Designing a minibinder for an acyl-CoA thioesterase

The target is an acyl-CoA thioesterase from Planctomycetia, a member of an enzyme class that hydrolyzes acyl-CoA thioesters.

Target sequence: MLIPVHTEEFEIGPEYLDSMHHVNNTWHVHWMQQVAINHSAILGWDEARYVSRGFAWFVRQHTINYLQQIFAGDTILIDTWVSQMKHVTSIRQYRFRRKSDGAVVATAQTRWGLVDLKTGKPHKVPEDLMKCFIELGEMLPEEFQNGGRS

The site spans strands bearing F58, R60 and V115, loops around H87 and from L117 to P122, and neighboring helices. The binder is a helical protein of 92 residues.

Starting sequence: DDDDDDDDDDEDYKEFEKELKKFFKGLQKYYLKLKKDGKTFEEIKEIFKNKSFQELYNLANEFGNGAANPAKEDEFGDDFADILDLIKEIFQ

Co-folded model of the target and the binder:
């Protein structure tokens, strides 16, 4: 089933807070990892499939923009989608929304590189994975399209 | 005359390959430190399993810091297979 944008909901309990009563900045990365893995799995590309094909996505860079603070009692919706698929690189986007008022509290992206698990060298994105990305892009709602990168 | 005239694809590959070489060299140095500290392969495997990719990336940078020179890559060739095995086990 092709789902171009995957959304998960996170209720913010006190266990996520730092000593200043704000969400610890490291939790964003944990949530990003979870939603990325789950979205890939829903699309038919789970961790076992990557390994059986002999490759895996490695994180090259996370970029996180913290726009508003997140507090206990907030419910956060994380929207995630793949915005670019290159020869050996992909870029995944994340939008963190507070459910109560719709505010965007953070944005993020992850740059991934596909690695051949036998050699440790870059692995070309295979045709079936590339076709999946192209089909997702055709279904991507306009609000999620990266129009500034023409 | 090929359909393969995308310079961006070559640059994407080469840039990532350079990053991967640096990453694996740093991980090799970290691995060697753990071995010198007396850790067994199974202990090292458990240490790697308990780290996120970001933590591994930071460790690779920390231990790879210094001259940005890939000299002595032949001396660490044997350990590369162990590093790949560790990475492969984490993904399985």
């Amino acid at each position: 089933m092709l789902i171009p944008v995957h959304t998960e909901e996170f209720e913010i309990g006190p266990e996520y807070l730092d000593s200043m009563h704000h969400v610890n900045n490291t939790w964003h990365v944990h949530w990003m990892q979870q939603v990325a893995i789950n979205h890939s799995a829903i699309l038919g590309w789970d961790e076992a499939r990557y390994v059986s094909r002999g490759f895996a996505w490695f994180v090259r860079q996370h970029t996180i923009n913290y726009l508003q603070q997140i507090f206990a009692g907030d419910t956060i919706l994380i929207d995630t989608w793949v915005s670019q698929m290159k020869h050996v690189t992909s870029i995944r986007q994340y939008r963190f929304r507070r459910k109560s008022d719709g505010a965007v509290v953070a944005t993020a992206q992850t740059r991934w590189g596909l690695v051949d698990l036998k050699t440790g060298k870059p692995h070309k994105v295979p045709e079936d994975l590339m076709k999946c990305f192209i089909e997702l892009g055709e279904m991507l709602p306009e609000e999620f399209q990266n129009g500034g990168r023409s | 005359d090929d359909d393969d005239d995308d310079d961006d694809d070559d640059e994407d590959y080469k840039e990532f390959e350079k990053e991967l070489k640096k990453f694996f060299k740093g991980l090799q140095k970290y691995y060697l430190k753990l071995k010198k500290d007396g850790k067994t392969f199974e202990e090292i495997k458990e240490i790697f399993k308990n780290k996120s990719f970001q933590e591994l990336y930071n460790l690779a940078n920390e231990f790879g810091n210094g001259a940005a020179n890939p000299a002595k890559e032949d001396e660490f060739g044997d350990d590369f297979a162990d590093i790949l095995d560790l990475i492969k086990e984490i993904f399985q």

Nothing here has been measured: all structures and outcomes are computational predictions. Each mutant is built on and compared with the reference, the best design so far. Swaps always refer to binder residues.

The first mutant, D9→N, Y13→R, E17→D and F23→Y, comes out level with the starting design in the prediction. All on helix 1, these positions stay on the same surfaces: 9 against target H87, 17 against P122 and 23 against F58. The new arginine keeps target P122 while trading H87 for V88. These positions appear to allow some variety, but the reference stands.

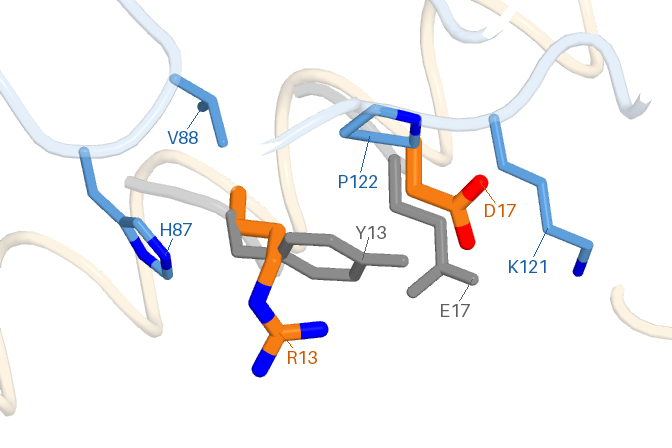
Y13→R and E17→D near target H87, V88 and P122, with old side chains gray, new ones orange and target residues blue. Dashes in these pictures mark polar contacts in a single prediction; the text counts only contacts that most of the models share.

With E15→D, E19→A and L20→R, the design is a much poorer predicted binder and has no reliable placement. Binder E15 only grazed target R60, but E19 formed a salt bridge with it, which alanine cannot make. Binder L20 nestled against target V115, K121 and P122, where a positive charge is probably unwelcome.

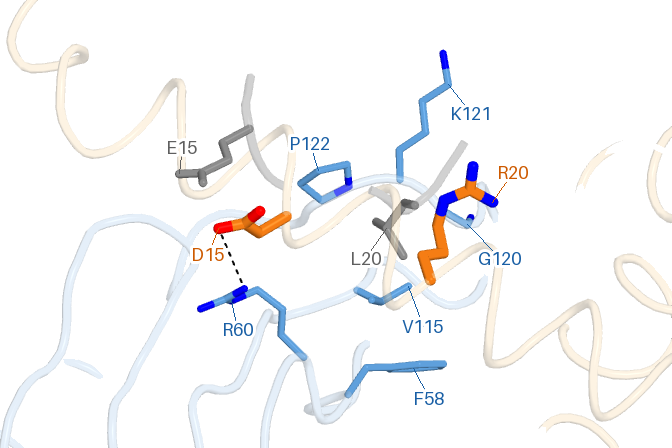
L20→R and E15→D with target R60, V115, K121 and P122.

The swaps D12→S, F16→Y and F24→T fall far behind in the prediction, leaving the binding mode unresolved. Binder D12 paired with target R60 and hydrogen-bonded to the H87–T89 stretch, F16 lay among G113, L114, V115 and P122, and F24 covered G120. Losing a charge, burying a hydroxyl or removing a ring could each be costly.

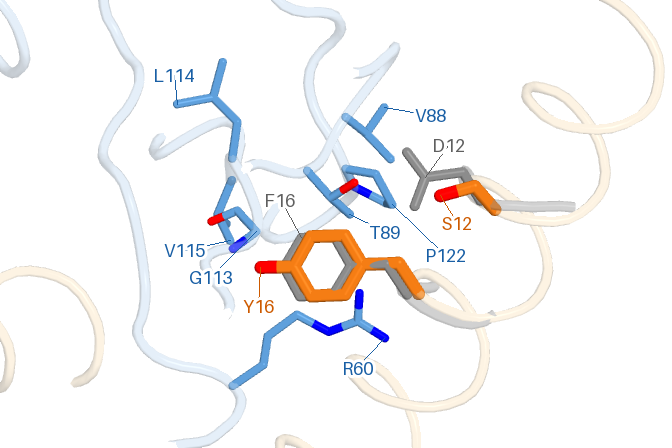
F16→Y and D12→S with target R60, T89, V115 and P122.

Combining D12→E, L20→Y, F53→R and L84→D gives a far poorer predicted binder, with no dependable complex. Glutamate keeps the charge at 12 but lengthens its reach, and tyrosine adds bulk at 20. The other swaps put charges where hydrophobic side chains met target F58, from helix 3, and T119, from helix 4. No single cause can be separated.

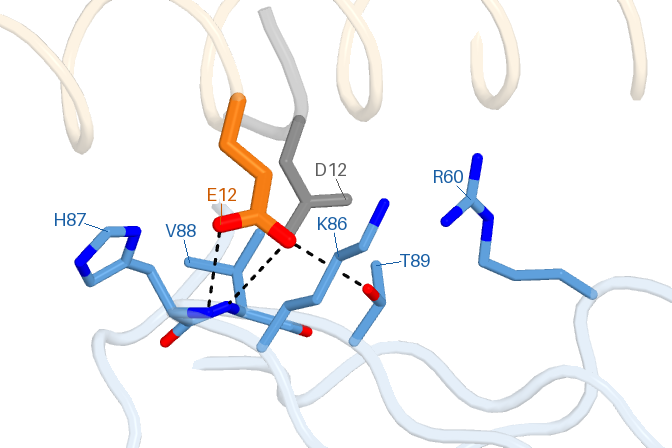
D12→E beside target R60, H87, V88 and T89.

Next, E15→L, E17→P and F23→W come out well behind, and the prediction cannot settle on a placement. Proline lacks a backbone NH and may distort helix 1 where it meets target P122. Tryptophan might also crowd target F58, while the leucine replaces only a marginal contact.

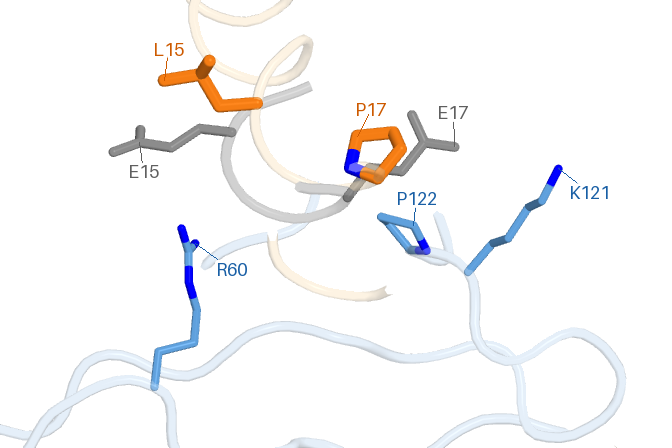
E17→P and E15→L near target R60, K121 and P122, with the mutant overlaid on the reference pose.

The mutant with E15→Q, F16→A and E17→K is a much poorer predicted binder, also without a credible docked structure. Alanine cannot span the surface from target R60 to P122 that the ring covered. The other swaps remove negative charges near target R60 and K121, which may add to the loss.

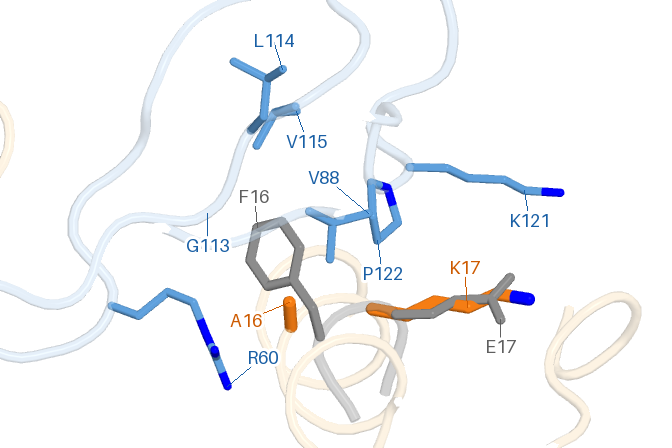
F16→A and E17→K with target R60, V115, K121 and P122.

Swapping D10→K, N69→D and F91→L yields a better predicted binder. Positions 10 and 69 make no lasting contact before or after. In the binder's tail, F91 touched target A56 and F58, whereas leucine reaches V51, A56 and L117, perhaps fitting this hydrophobic patch better. Binder L20 also gains target F58, and D12 gains a salt bridge to R111 while losing backbone hydrogen bonds. All three swaps enter the reference.

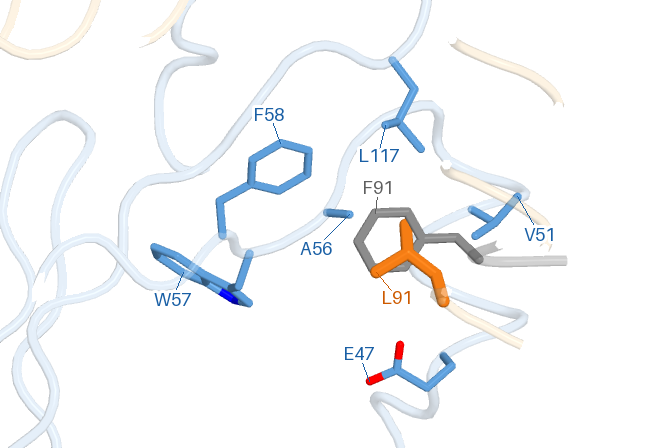
F91→L among target V51, A56, F58 and L117.

With F16→L, F80→L and L91→I, the prediction is essentially unchanged. Leucine at 16 keeps target R60, G113 and P122 but loses L114 and V115. Position 80 now just brushes target T119, and isoleucine at 91 shifts to E47. Binder D12 exchanges its salt bridges for backbone hydrogen bonds, which may be a comparable anchorage. The swaps are not kept.

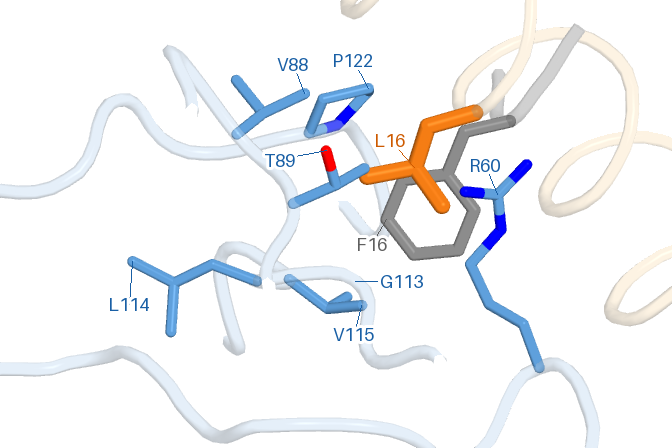
F16→L with target R60, G113, V115 and P122.

The combination D5→L, Q28→S and Q54→E comes out ahead in the prediction. None of the old residues had a persistent contact. Leucine near the N terminus now rests on target H87, and glutamate on helix 3 lightly touches V29 and H62, while serine stays clear. Either extension of the interface could help, and this mutant becomes the reference.

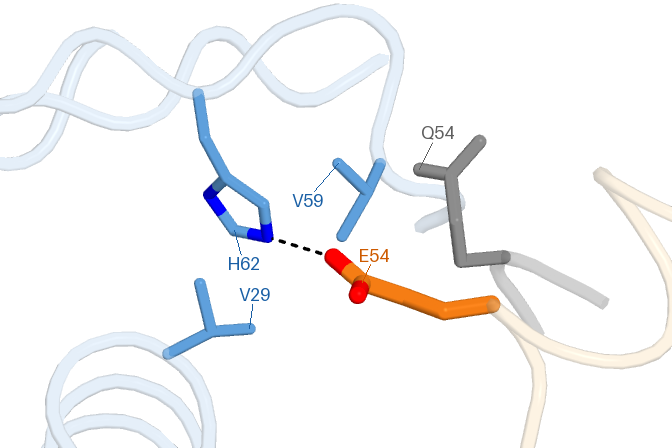
Q54→E near target V29, V59 and H62.

Together, D12→H, F53→M, F80→T and L84→S make a far poorer predicted binder whose position is uncertain. Histidine cannot replace a carboxylate paired with target R60 and R111. The other swaps remove a ring from target F58 and V59 and reduce hydrophobic cover on the L117–G120 loop.

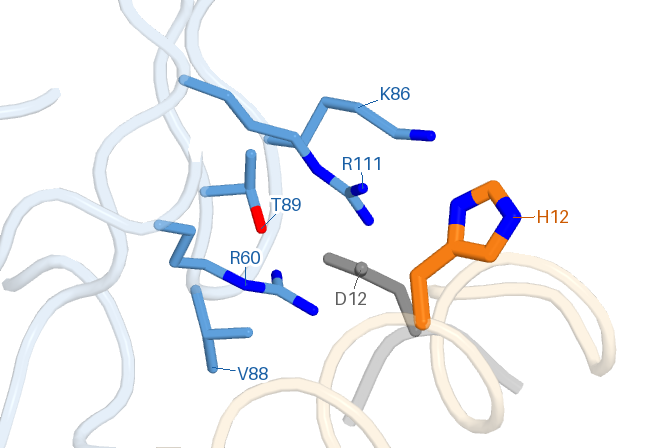
D12→H near target R60, T89 and R111, with the mutant overlaid on the reference pose.

The swaps E15→Y, F16→L and L91→D trail far behind in the prediction. Tyrosine leans on target R60, which loses its salt bridge to binder D12, and leucine at 16 again gives up target L114 and V115. Aspartate at 91 loses target V51 and L117 and lies near the acidic E47. Since F16→L was tolerated earlier, the other swaps are likelier causes.

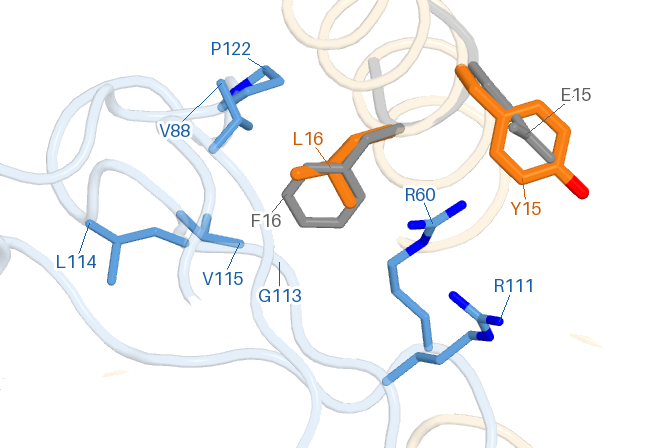
F16→L and E15→Y with target R60, R111, V115 and P122.

A mutant carrying L5→I, E17→D, L20→V and L84→F is a much poorer predicted binder. Isoleucine keeps target H87, and aspartate adds a salt bridge to K121. Valine, however, loses target F58, K121 and P122, seemingly too short to fill leucine's place. The ring at 84 trades target K118 and T119 for G120, suggesting that shape matters as well as hydrophobicity.

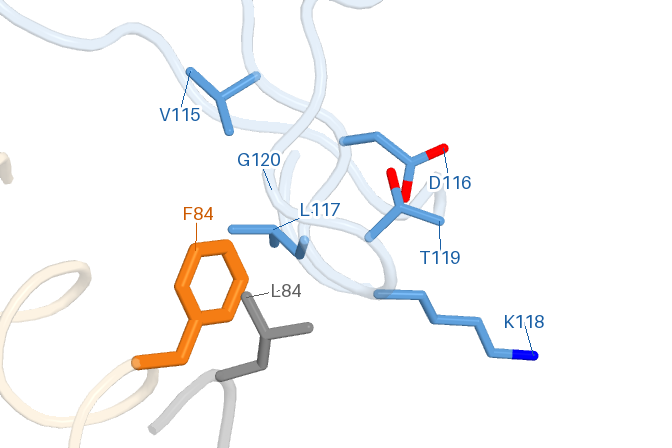
L84→F against the target loop from L117 to G120.

With E19→Y, I87→V and Q92→W, the design comes out behind in the prediction. Tyrosine replaces the salt bridge to target R60 with packing on F58 and R60 and a hydrogen bond to the V59 backbone, while valine loses F58. The terminal tryptophan gains a broad surface, including target I37, Y50 and W112, that glutamine had not reached. The added packing apparently fails to offset the losses.

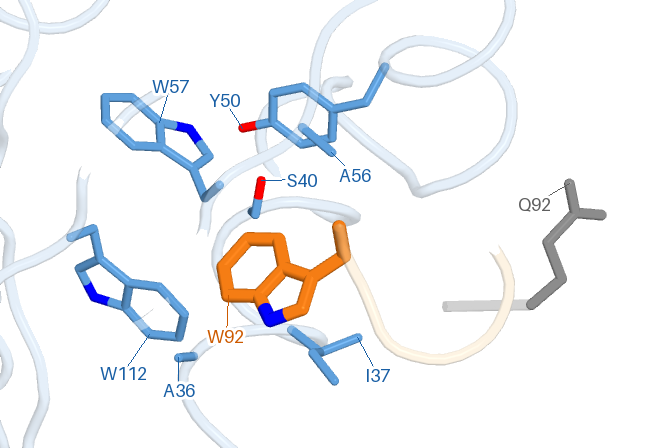
Q92→W among target I37, Y50, W57 and W112, with the old binder overlaid on the new pose.

The swaps F24→S, F80→L and L84→V produce a far poorer predicted binder with no consistent placement. Binder F24 touched target F58 and G120, while F80 and L84 lined the L117–G120 loop. F80→L was tolerated before, so shrinking 24 or 84, or all three at once, probably undermines this packing.

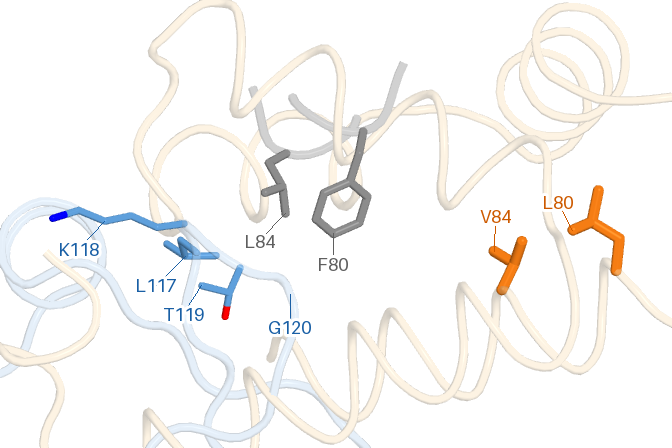
L84→V and F80→L beside target L117–G120, with the mutant overlaid on the reference pose.

For L5→M, D12→G and L20→H, the prediction drops far behind and offers no trustworthy complex. Methionine is a mild change beside target H87. Glycine, though, removes the side chain that bound target R60, R111 and T89, and histidine brings a polar ring to the largely nonpolar surface around V115.

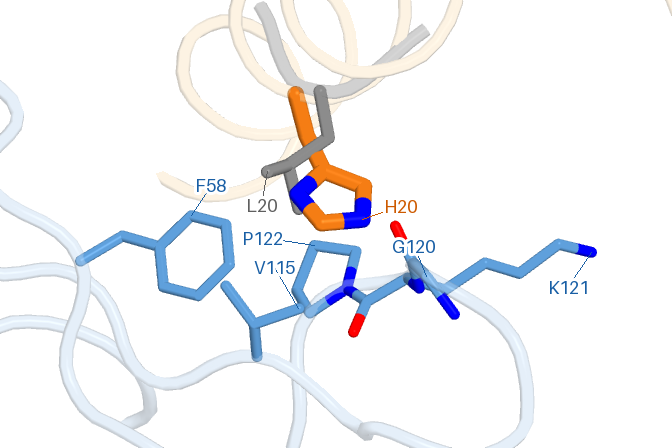
L20→H near target F58, V115 and P122, with the mutant overlaid on the reference pose.

The mutant with D1→E, L5→P and E17→D is a poorer predicted binder. Position 1 stays off the target, and 17 keeps target P122. Proline loses the contact with target H87, and binder D12 trades its R60 salt bridge for backbone hydrogen bonds. As E17→D appeared in a neutral mutant, proline is the stronger suspect.

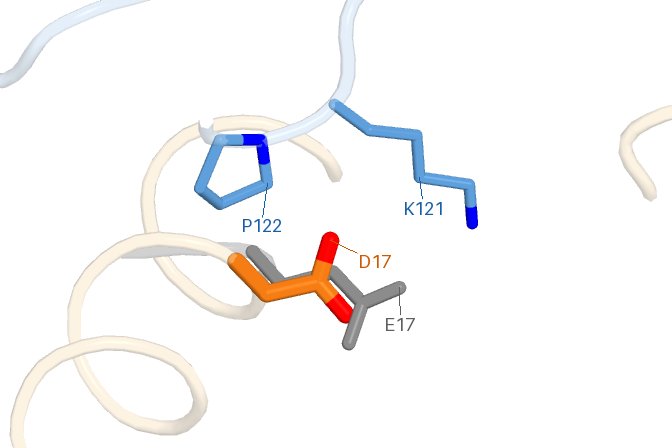
E17→D beside target K121 and P122.

Making N61→S, N65→D, D85→E and I87→A puts the design ahead in the prediction. None of the new residues holds a contact, and alanine gives up isoleucine's contact with target F58. Binder F16 and L91 now reach that ring, and L91 adds target V115. Such repacking may help, but similar contacts arose in poorer mutants, so the gain is not fully explained. All four swaps are carried forward.

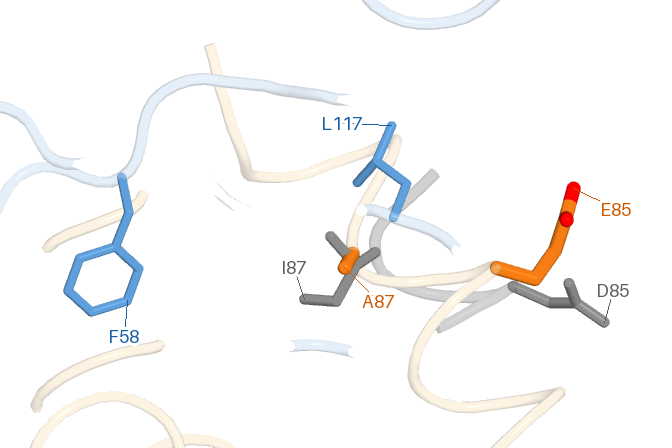
I87→A and D85→E near target F58 and L117.

With Y13→H, E19→Q and F53→H, the result is a poorer predicted binder. Histidine at 13 keeps target P122 but loses V88. Glutamine hydrogen-bonds to target R60 but cannot pair with its charge. Histidine at 53 leaves target F58 and V59 for Q33. These polar contacts seem not to repay the lost packing and salt bridge.

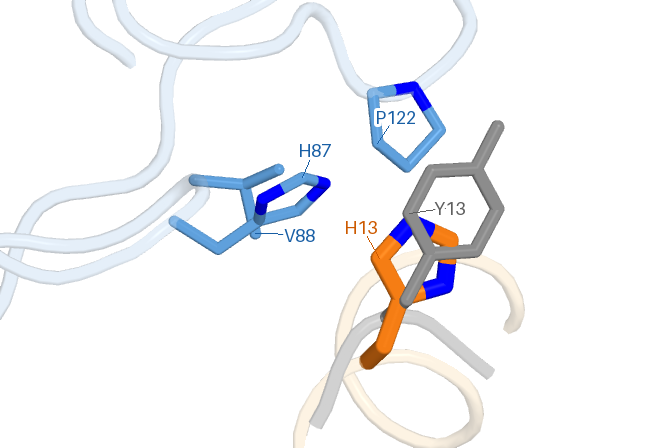
Y13→H near target H87, V88 and P122.

The best design therefore carries D5→L, D10→K, Q28→S, Q54→E, N61→S, N65→D, N69→D, D85→E, I87→A and F91→L. It is a far better predicted binder than the start, with a confidently modelled interface.

Final sequence: DDDDLDDDDKEDYKEFEKELKKFFKGLSKYYLKLKKDGKTFEEIKEIFKNKSFEELYNLASEFGDGAADPAKEDEFGDDFADILELAKEILQ

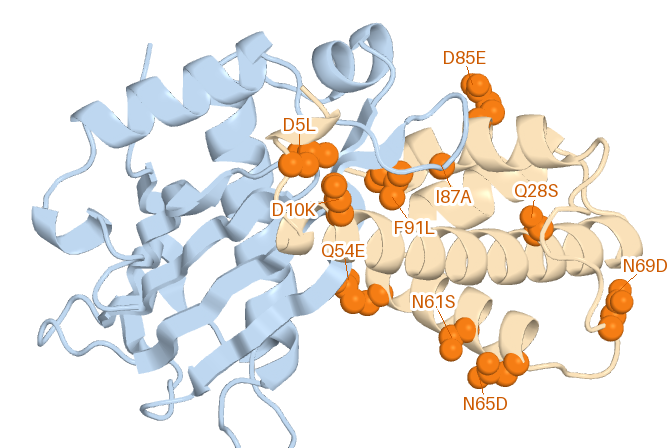
The final complex, with the target pale blue, the binder pale orange and side chains changed from the start as orange spheres.

The predictions favor a hydrophobic center flanked by acids, although every swap was tested alongside others. Binder F16, L20, F23, F24 and F53 together cover target F58, V115 and the G120–P122 stretch, with leucine tolerated at 16. Leucine suits 84 against target K118 and T119, and 91 against A56, F58 and V115. Aspartate at 12 engages target R60, R111 and T89, and glutamate at 19 pairs with R60. At the edges, binder L5 on target H87 and binder E54 near target Q33 and H62 accompany an improved prediction.

Every mutant altering binder D12, E19, L20, F24, F53 or L84 comes out behind, even where the swap is conservative. The predictions also argue against proline in helix 1 or at 5, a negative charge at 91, and trading the central packing or the acids for extra contacts elsewhere.